# Fitting a nanobody to an acidic face of a YlxR domain-containing protein

This site on a YlxR domain-containing protein posed an awkward chemical problem. It was crowded with carboxylates, which are costly to strip of water, and offered only scattered hydrophobic side chains in return.

Target sequence: MAQKRKIPQRKCIVTNEMRPKKELIRIVRTKEGDVFVDETGKKNGRGAYLSKDREVIDKAEKTGALNRQFNAEIEPAIYEELRQIADGTKHAK

Starting nanobody: QVQLVETGGGLVQPGGSLRLSCTASGFTSKYGTMNWVRQAPGKGLEWLSSILIESGYATYADSVKGRFTISRDNAKNTLYLQMNSLQPDDTAVYFCARTRYRAGIGKTTYWGQGTQVTVSS

This is the structural model for those sequences.
């Protein structure tokens, strides 16, 4: 008999609302201190989550939410990558 | 020793195209951002384009958007800049740069030596 599974939820660090993980973008900080977007959900490191919402991402950049969460300066291109994911227009390559 | 070496510069007529390459060596991390920056005669540095090494996400300055394309081949540790529709005001030394932001350490930038691009009739 298969074990029933809860839909995973995580807190968006900007809105403080719990949402299904698929509605969020994971950003990860590695042990080496690098910060990048983790589209797989499987990259090693400390995770933080943002809603797939351009306004949330703009607020994260303006308020420094990721900087505080990771105690790190965030590469500006990361915010543009996040916006593209939220808009459904991201192109890798 | 880490190193960035640009190639592919040269003389081209207006409307022409060039492809610049930047080969990286000695870097042990797969994280960071690769950048193209240029310096026209008598001018300061102008950022042109960046690509996130891990994801491949690219961004561009408005002045080159639509004409220049950044790309990379991580297996070859090589960064590219395809430049189309070149005009005389694109004349500059073009630099490759690698940046890395690390928690607790901050921003580190490594620069190549640059390659000259001249657009002239």
């Amino acid at each position: 008999m298969a074990q029933k599974r809860k839909i995973p939820q995580r807190k968006c660090i900007v809105t403080n609302e719990m949402r299904p993980k698929k509605e969020l973008i994971r950003i990860v900080r590695t042990k080496e201190g690098d910060v990048f977007v983790d589209e797989t959900g499987k990259k090693n490191g400390r995770g933080a989550y943002l809603s797939k919402d351009r306004e949330v991402i703009d607020k994260a950049e303006k308020t420094g939410a990721l900087n505080r969460q990771f105690n790190a300066e965030i590469e500006p291109a990361i915010y543009e990558e996040l916006r593209q994911i939220a808009d459904g227009t991201k192109h890798a390559k | 020793q880490v190193q960035l070496v640009e190639t592919g510069g040269g003389l081209v007529q207006p409307g022409g195209s060039l492809r610049l390459s930047c080969t990286a060596s000695g870097f042990t991390s797969k994280y960071g951002t690769m950048n193209w920056v240029r310096q026209a005669p008598g001018k300061g540095l102008e950022w042109l384009s960046s690509i996130l090494i891990e994801s491949g996400y690219a961004t561009y300055a408005d002045s080159v958007k639509g004409r220049f394309t950044i790309s990379r081949d991580n297996a070859k540790n090589t960064l590219y800049l395809q430049m189309n529709s070149l005009q005389p005001d694109d004349t500059a030394v073009y630099f490759c740069a690698r940046t890395r932001y690390r928690a607790g350490i901050g921003k580190t930038t490594y620069w190549g030596q640059g390659t000259q691009v001249t657009v002239s009739s």

Residues are numbered sequentially along each chain, not by an antibody scheme. Every structure and every effect on binding described here was computed, not measured.

## 1. Tyr101Phe

The binder's Tyr101, in CDR3, lay against target Glu73, Glu75 and Pro76. Swapping it for phenylalanine left predicted binding essentially unchanged, and the starting design remained the incumbent. The ring still met both glutamates, though not Pro76, so the hydroxyl probably contributed little.

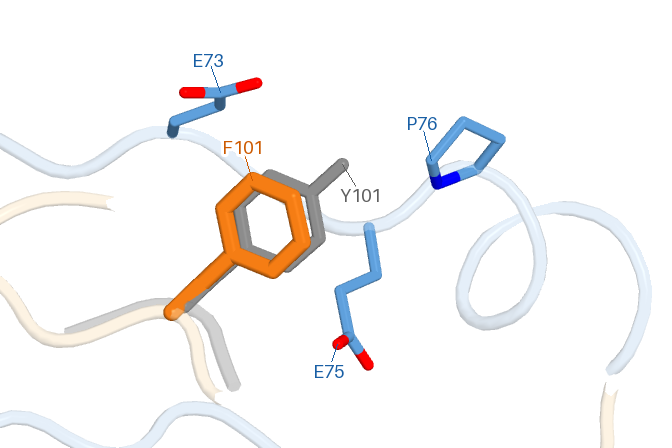
Tyr101Phe, with the old side chain in gray, the new one in orange, and target Glu73, Glu75 and Pro76 in blue. Here and below, any dashes link polar atoms that lie close in one sampled model; a bond that most other predictions lack is treated as absent in the text.

## 2. Leu52Tyr and Thr99Val

Leu52 in CDR2 rested on the target's helical Ala77, Ile78 and Glu81, while Thr99 in CDR3 only grazed target Glu75. Together the swaps gave a large predicted loss. The variant could not be placed reliably on the target. Tyrosine may have been too bulky against the helix, but neither swap was tested alone.

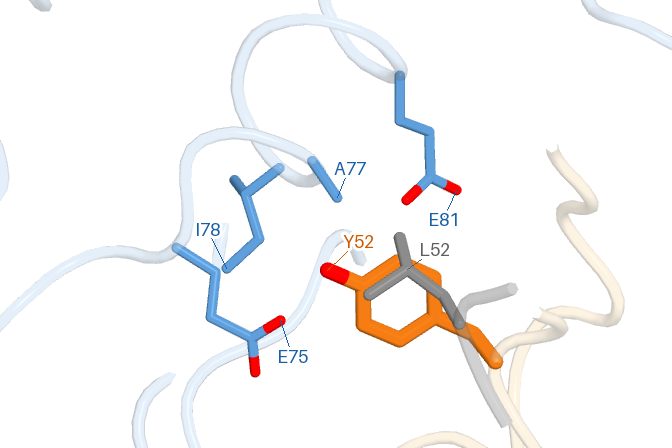
Leu52Tyr beside target Glu75, Ala77, Ile78 and Glu81.

## 3. Ala58Ile

Ala58 in CDR2 had no consistent contact with the target. The isoleucine variant was predicted to bind better and became the incumbent. Ile58 reached target Lys93, and the binder's neighboring Tyr57 gained a hydrogen bond to the backbone of target Glu80. A larger side chain may have adjusted how this stretch sat, although neither new contact need have caused the gain.

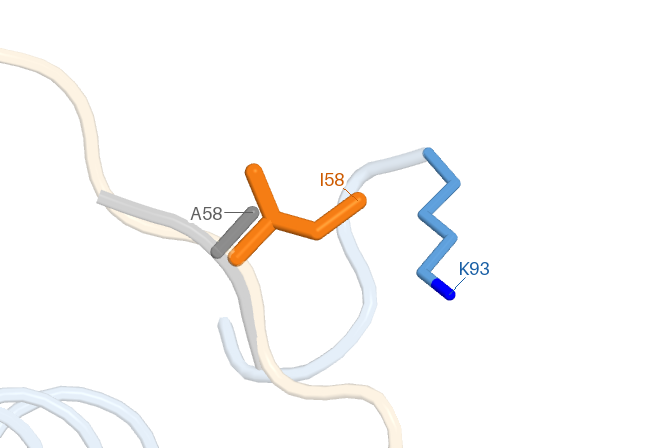
Ala58Ile with target Lys93.

## 4. Tyr57Ser and Arg100Thr

Besides its hydrogen bond, the binder's Tyr57 lay across target Glu80, Glu81, Gln84 and Lys90. Arg100 in CDR3 formed a salt bridge with target Asp34. Replacing both was computed to be strongly unfavorable, and no trustworthy complex emerged. Losing a broad ring and a complementary charge together was a plausible cause, though their shares could not be separated.

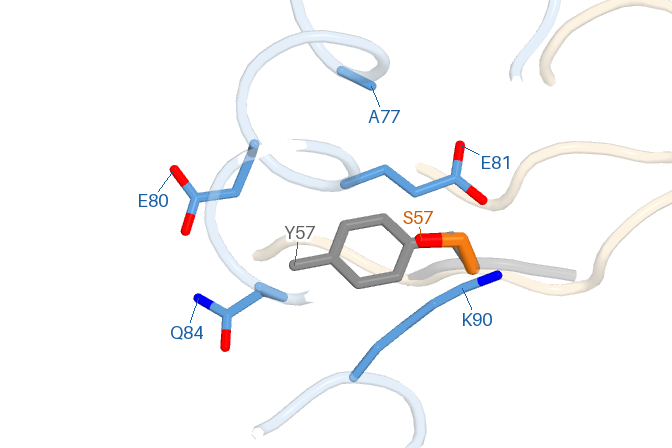
Tyr57Ser, laid onto the incumbent's pose, with target Glu80, Glu81, Gln84 and Lys90.

## 5. Tyr57Lys and Tyr101Lys

Lysines replaced two binder rings: Tyr57, on the target helix around Glu80, and Tyr101, on target Glu73, Glu75 and Pro76. This variant came out far behind in the prediction, with no well-defined binding mode. Positive charge apparently could not substitute for aromatic packing at one or both positions, even on so acidic a surface.

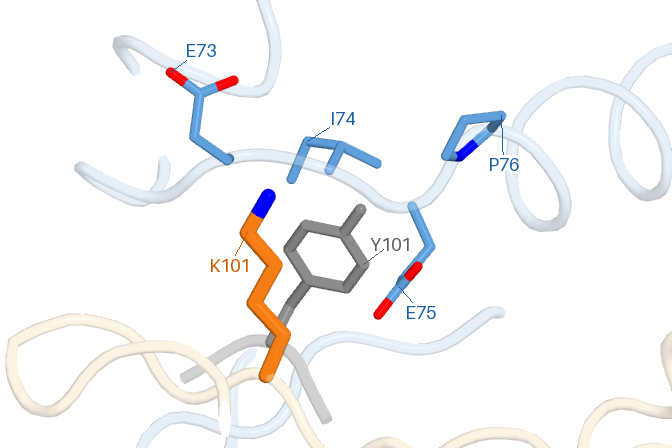
Tyr101Lys alongside target Glu73, Ile74, Glu75 and Pro76.

## 6. Tyr31Val

In CDR1, Tyr31 covered target Thr30, Asp34 and Phe36. Valine here was predicted to impair binding. It kept Asp34 and Phe36 but lost Thr30, suggesting that a short, branched side chain could not span the patch as the ring had.

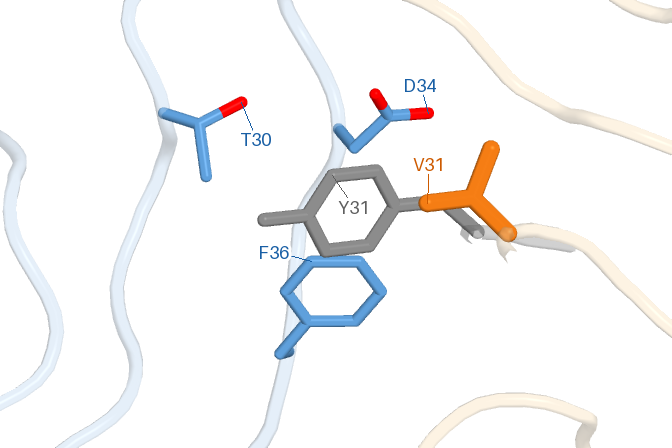
Tyr31Val against target Thr30, Asp34 and Phe36.

## 7. Tyr57Phe

This swap removed just the hydroxyl from the binder's Tyr57, a residue that hydrogen-bonded to the backbone of target Glu80 and lay along its helix. The result was a large predicted gain and a new incumbent. Phe57 stayed against target Glu80, Glu81 and Gln84 without the hydrogen bond. Such polar residues have methylene groups on which a ring can rest, and the hydroxyl may have cost more to desolvate than its bond repaid.

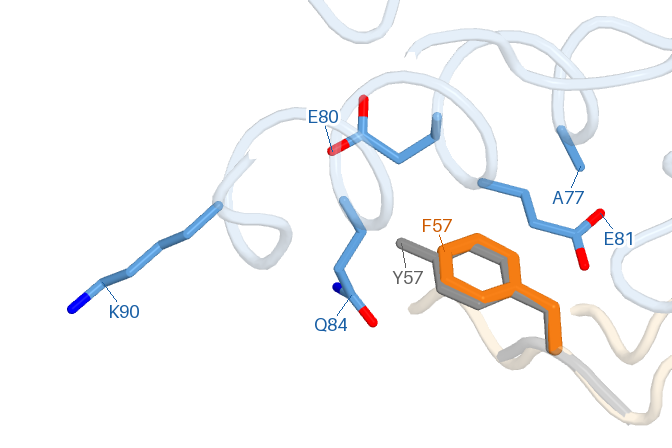
Tyr57Phe among target Ala77, Glu80, Glu81, Gln84 and Lys90.

## 8. Phe57His

Histidine next replaced the binder's Phe57 on target Glu80, Glu81 and Gln84. The variant was predicted to bind worse. His57 kept those contacts and added hydrogen bonds to Gln84 and the backbone of Glu81, while the binder's Glu54 lost its contact with target Phe36. As with tyrosine, hydrogen bonding seemed a poor trade for a fully nonpolar ring.

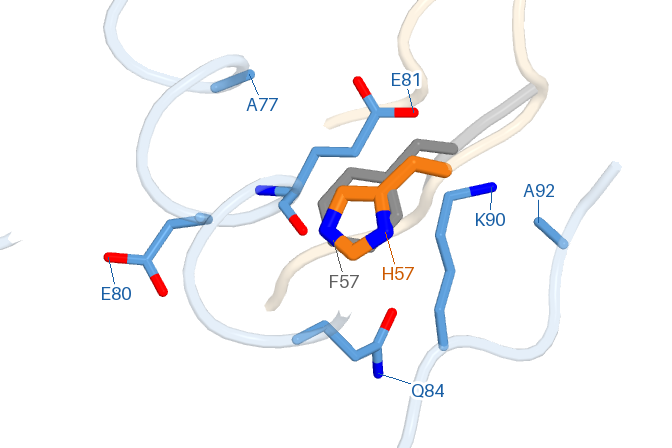
Phe57His with target Glu80, Glu81, Gln84 and their neighbors.

## 9. Leu52Pro

The binder's Leu52, nestled against target Ala77, Ile78 and Glu81, was changed to proline. A large predicted loss followed. Pro52 made no lasting contact, and three other binder residues lost interactions: Thr33 its hydrogen bond to target Glu75, Thr59 its packing on target Glu80, and Tyr101 its packing on target Glu73. Proline probably removed a hydrophobic anchor and may also have distorted the CDR2 backbone.

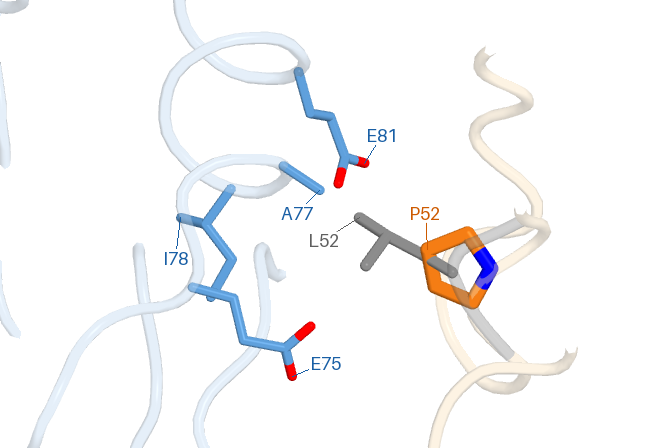
Leu52Pro facing target Glu75, Ala77, Ile78 and Glu81.

## 10. Lys107Asn

Lys107 in CDR3 only brushed target Glu73. Asparagine in its place was computed to be highly unfavorable. It brushed Glu73 too, so the contacts did not explain the result. Longer-range attraction to the acidic surface, or an effect on loop shape, may have been involved.

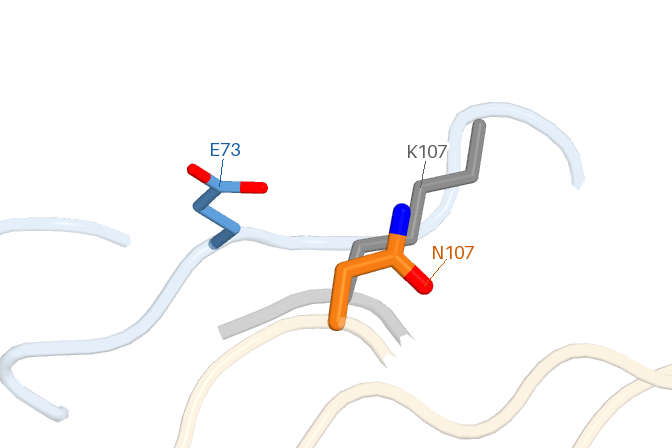
Lys107Asn near target Glu73.

## 11. Ala103Thr

Ala103 in CDR3 was tucked against target Arg29, Gly33 and Ala72, with a backbone-to-backbone hydrogen bond to Gly33. Threonine came out behind in the prediction. It kept that bond, added others to the backbones of target Gly33 and Phe70, and touched Asn71, but lost Arg29 and Ala72. The spot appeared to suit a methyl group better than a branched, polar side chain.

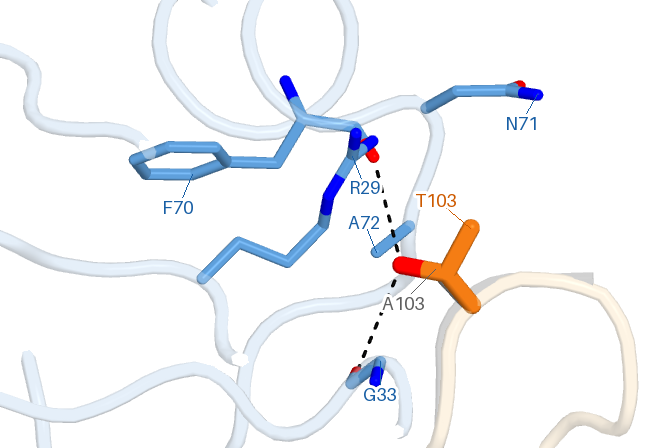
Ala103Thr among target Arg29, Gly33, Phe70, Asn71 and Ala72.

## 12. Thr33Ser and Thr99Tyr

Both swaps lay near target Glu75, which Thr33 in CDR1 hydrogen-bonded and Thr99 in CDR3 scarcely reached. The pair was predicted to improve binding and was carried forward as the incumbent. Ser33 kept the bond, Tyr99 remained marginal, and the binder's Tyr101 lost contact with target Pro76. These contacts offered no clear reason for the gain, and neither swap could be credited alone.

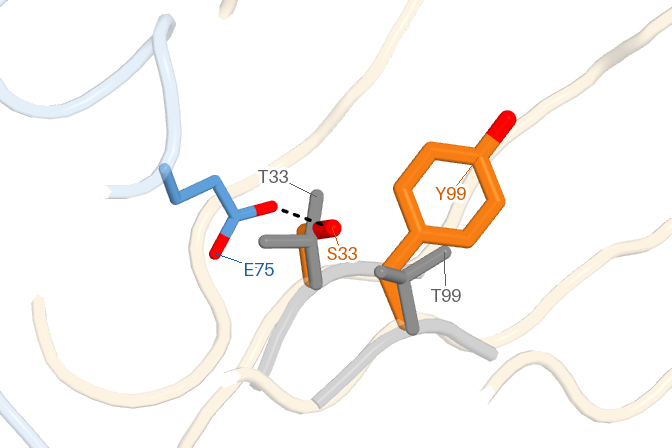
Thr33Ser and Thr99Tyr around target Glu75.

## 13. Glu54Pro and Tyr99Glu

Glu54 in CDR2 leaned on target Phe36 and formed a salt bridge with target Lys43, while the binder's Tyr99 skimmed target Glu75. With both replaced, the nanobody was predicted to bind far worse, and its placement became uncertain. Proline would remove the salt bridge and constrain the loop, and Glu99 might repel Glu75. Either or both could have been responsible.

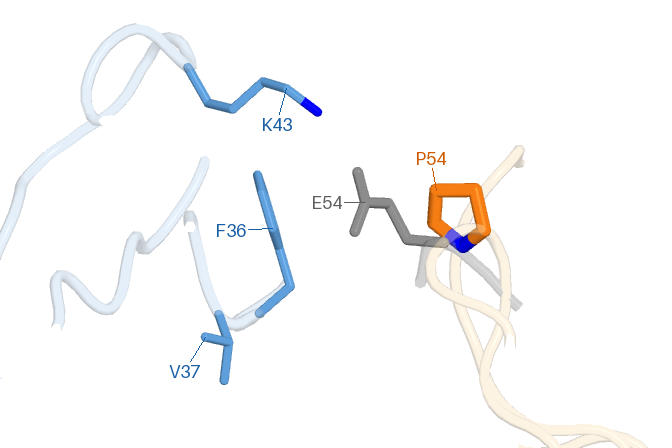
Glu54Pro, laid onto the incumbent's pose, with target Phe36, Val37 and Lys43.

## 14. Ala103Trp

This trial put tryptophan where the binder's Ala103 met target Arg29, Gly33 and Ala72. The predicted loss was large. Trp103 retained Arg29, Gly33 and the backbone hydrogen bond, but touched target Asn71 instead of Ala72. Taken with threonine, this suggested limited room, with the bigger side chain paying the bigger penalty.

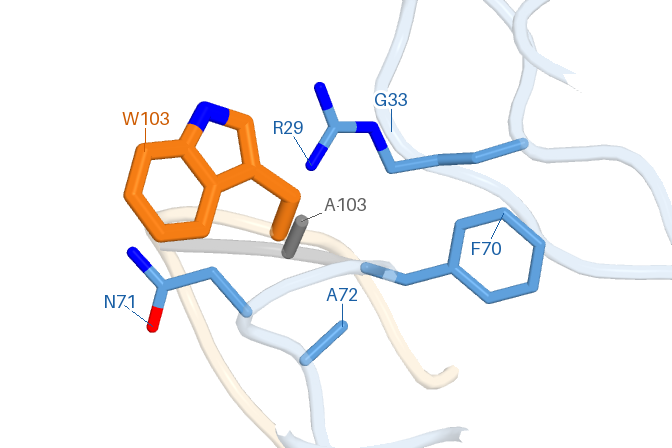
Ala103Trp beside target Arg29, Gly33, Phe70, Asn71 and Ala72.

## 15. Ile58Glu

The binder's Ile58, resting on target Lys93, became glutamate. Predicted binding was about the same, and the incumbent stayed. Glu58 also lay against Lys93, but without a salt bridge. A lysine so near the chain's end is probably mobile and well solvated, which would limit the value of an opposite charge.

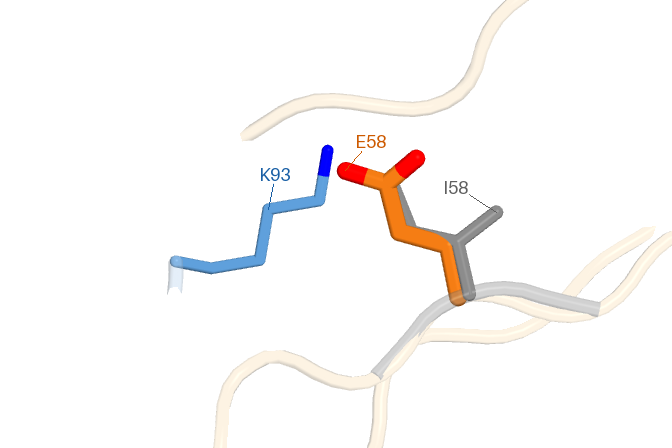
Ile58Glu next to target Lys93.

## 16. Ile58Lys

Lysine then replaced the same Ile58 beside target Lys93. It came out roughly level in the prediction, so isoleucine was retained. Lys58 had no persistent target contact, which argued against Lys93 packing as the source of the gain in trial 3. All three larger residues may instead have shared a conformational advantage over alanine.

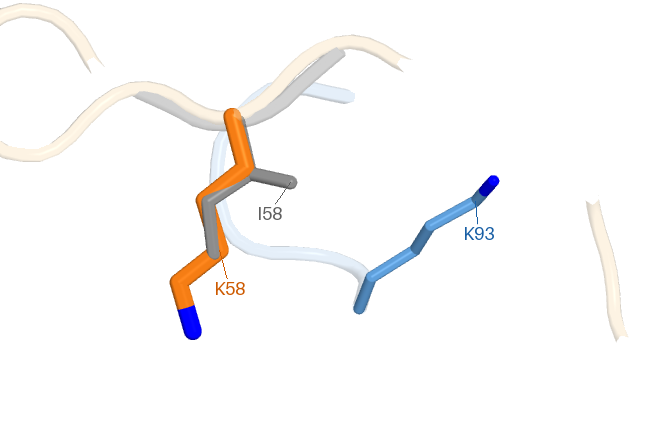
Ile58Lys and target Lys93.

## What this target wants from a binder

The best design was the incumbent from trial 12, carrying Thr33Ser, Tyr57Phe, Ala58Ile and Thr99Tyr. It was predicted to bind far better than the start, and its interface was modelled with confidence.

Final nanobody: QVQLVETGGGLVQPGGSLRLSCTASGFTSKYGSMNWVRQAPGKGLEWLSSILIESGFITYADSVKGRFTISRDNAKNTLYLQMNSLQPDDTAVYFCARYRYRAGIGKTTYWGQGTQVTVSS

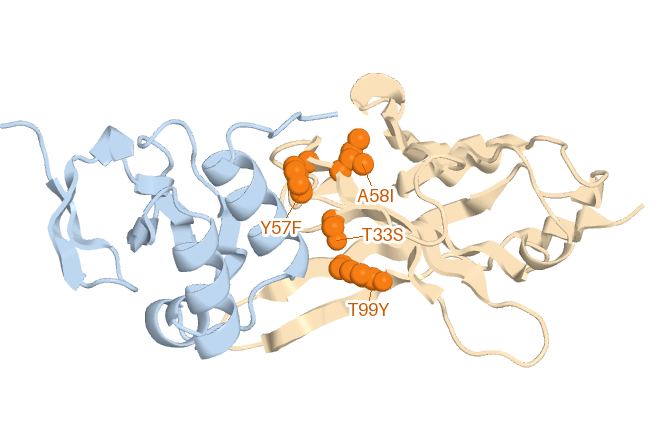
The whole final complex, with the target in pale blue, the binder in pale orange and the side chains that differ from the start as orange spheres.

Despite the target's charge, the predictions favored nonpolar packing on its helix from Ala77 to Gln84, supplied by the binder's Leu52 and Phe57. Elsewhere on the binder they favored a broad ring at 31 and a small residue at 103, whose backbone paired with target Gly33. Tyrosine and phenylalanine served about equally at 101, as did isoleucine, glutamate and lysine at 58. Ser33 and Tyr99 were supported only as a pair.

Around this packing, the favored design kept polar links from Ser33 to target Glu75, Glu54 to target Lys43, Ser55 to target Glu81 and Arg100 to target Asp34, although no trial isolated their worth. The predictions also strongly preferred lysine to asparagine at binder position 107, despite its slight contact.

They disfavored proline at 52, valine at 31, added bulk at 103 and polar groups at 57. At both 57 and 103, a nonpolar side chain that fitted was computed to bind better than one that made more hydrogen bonds.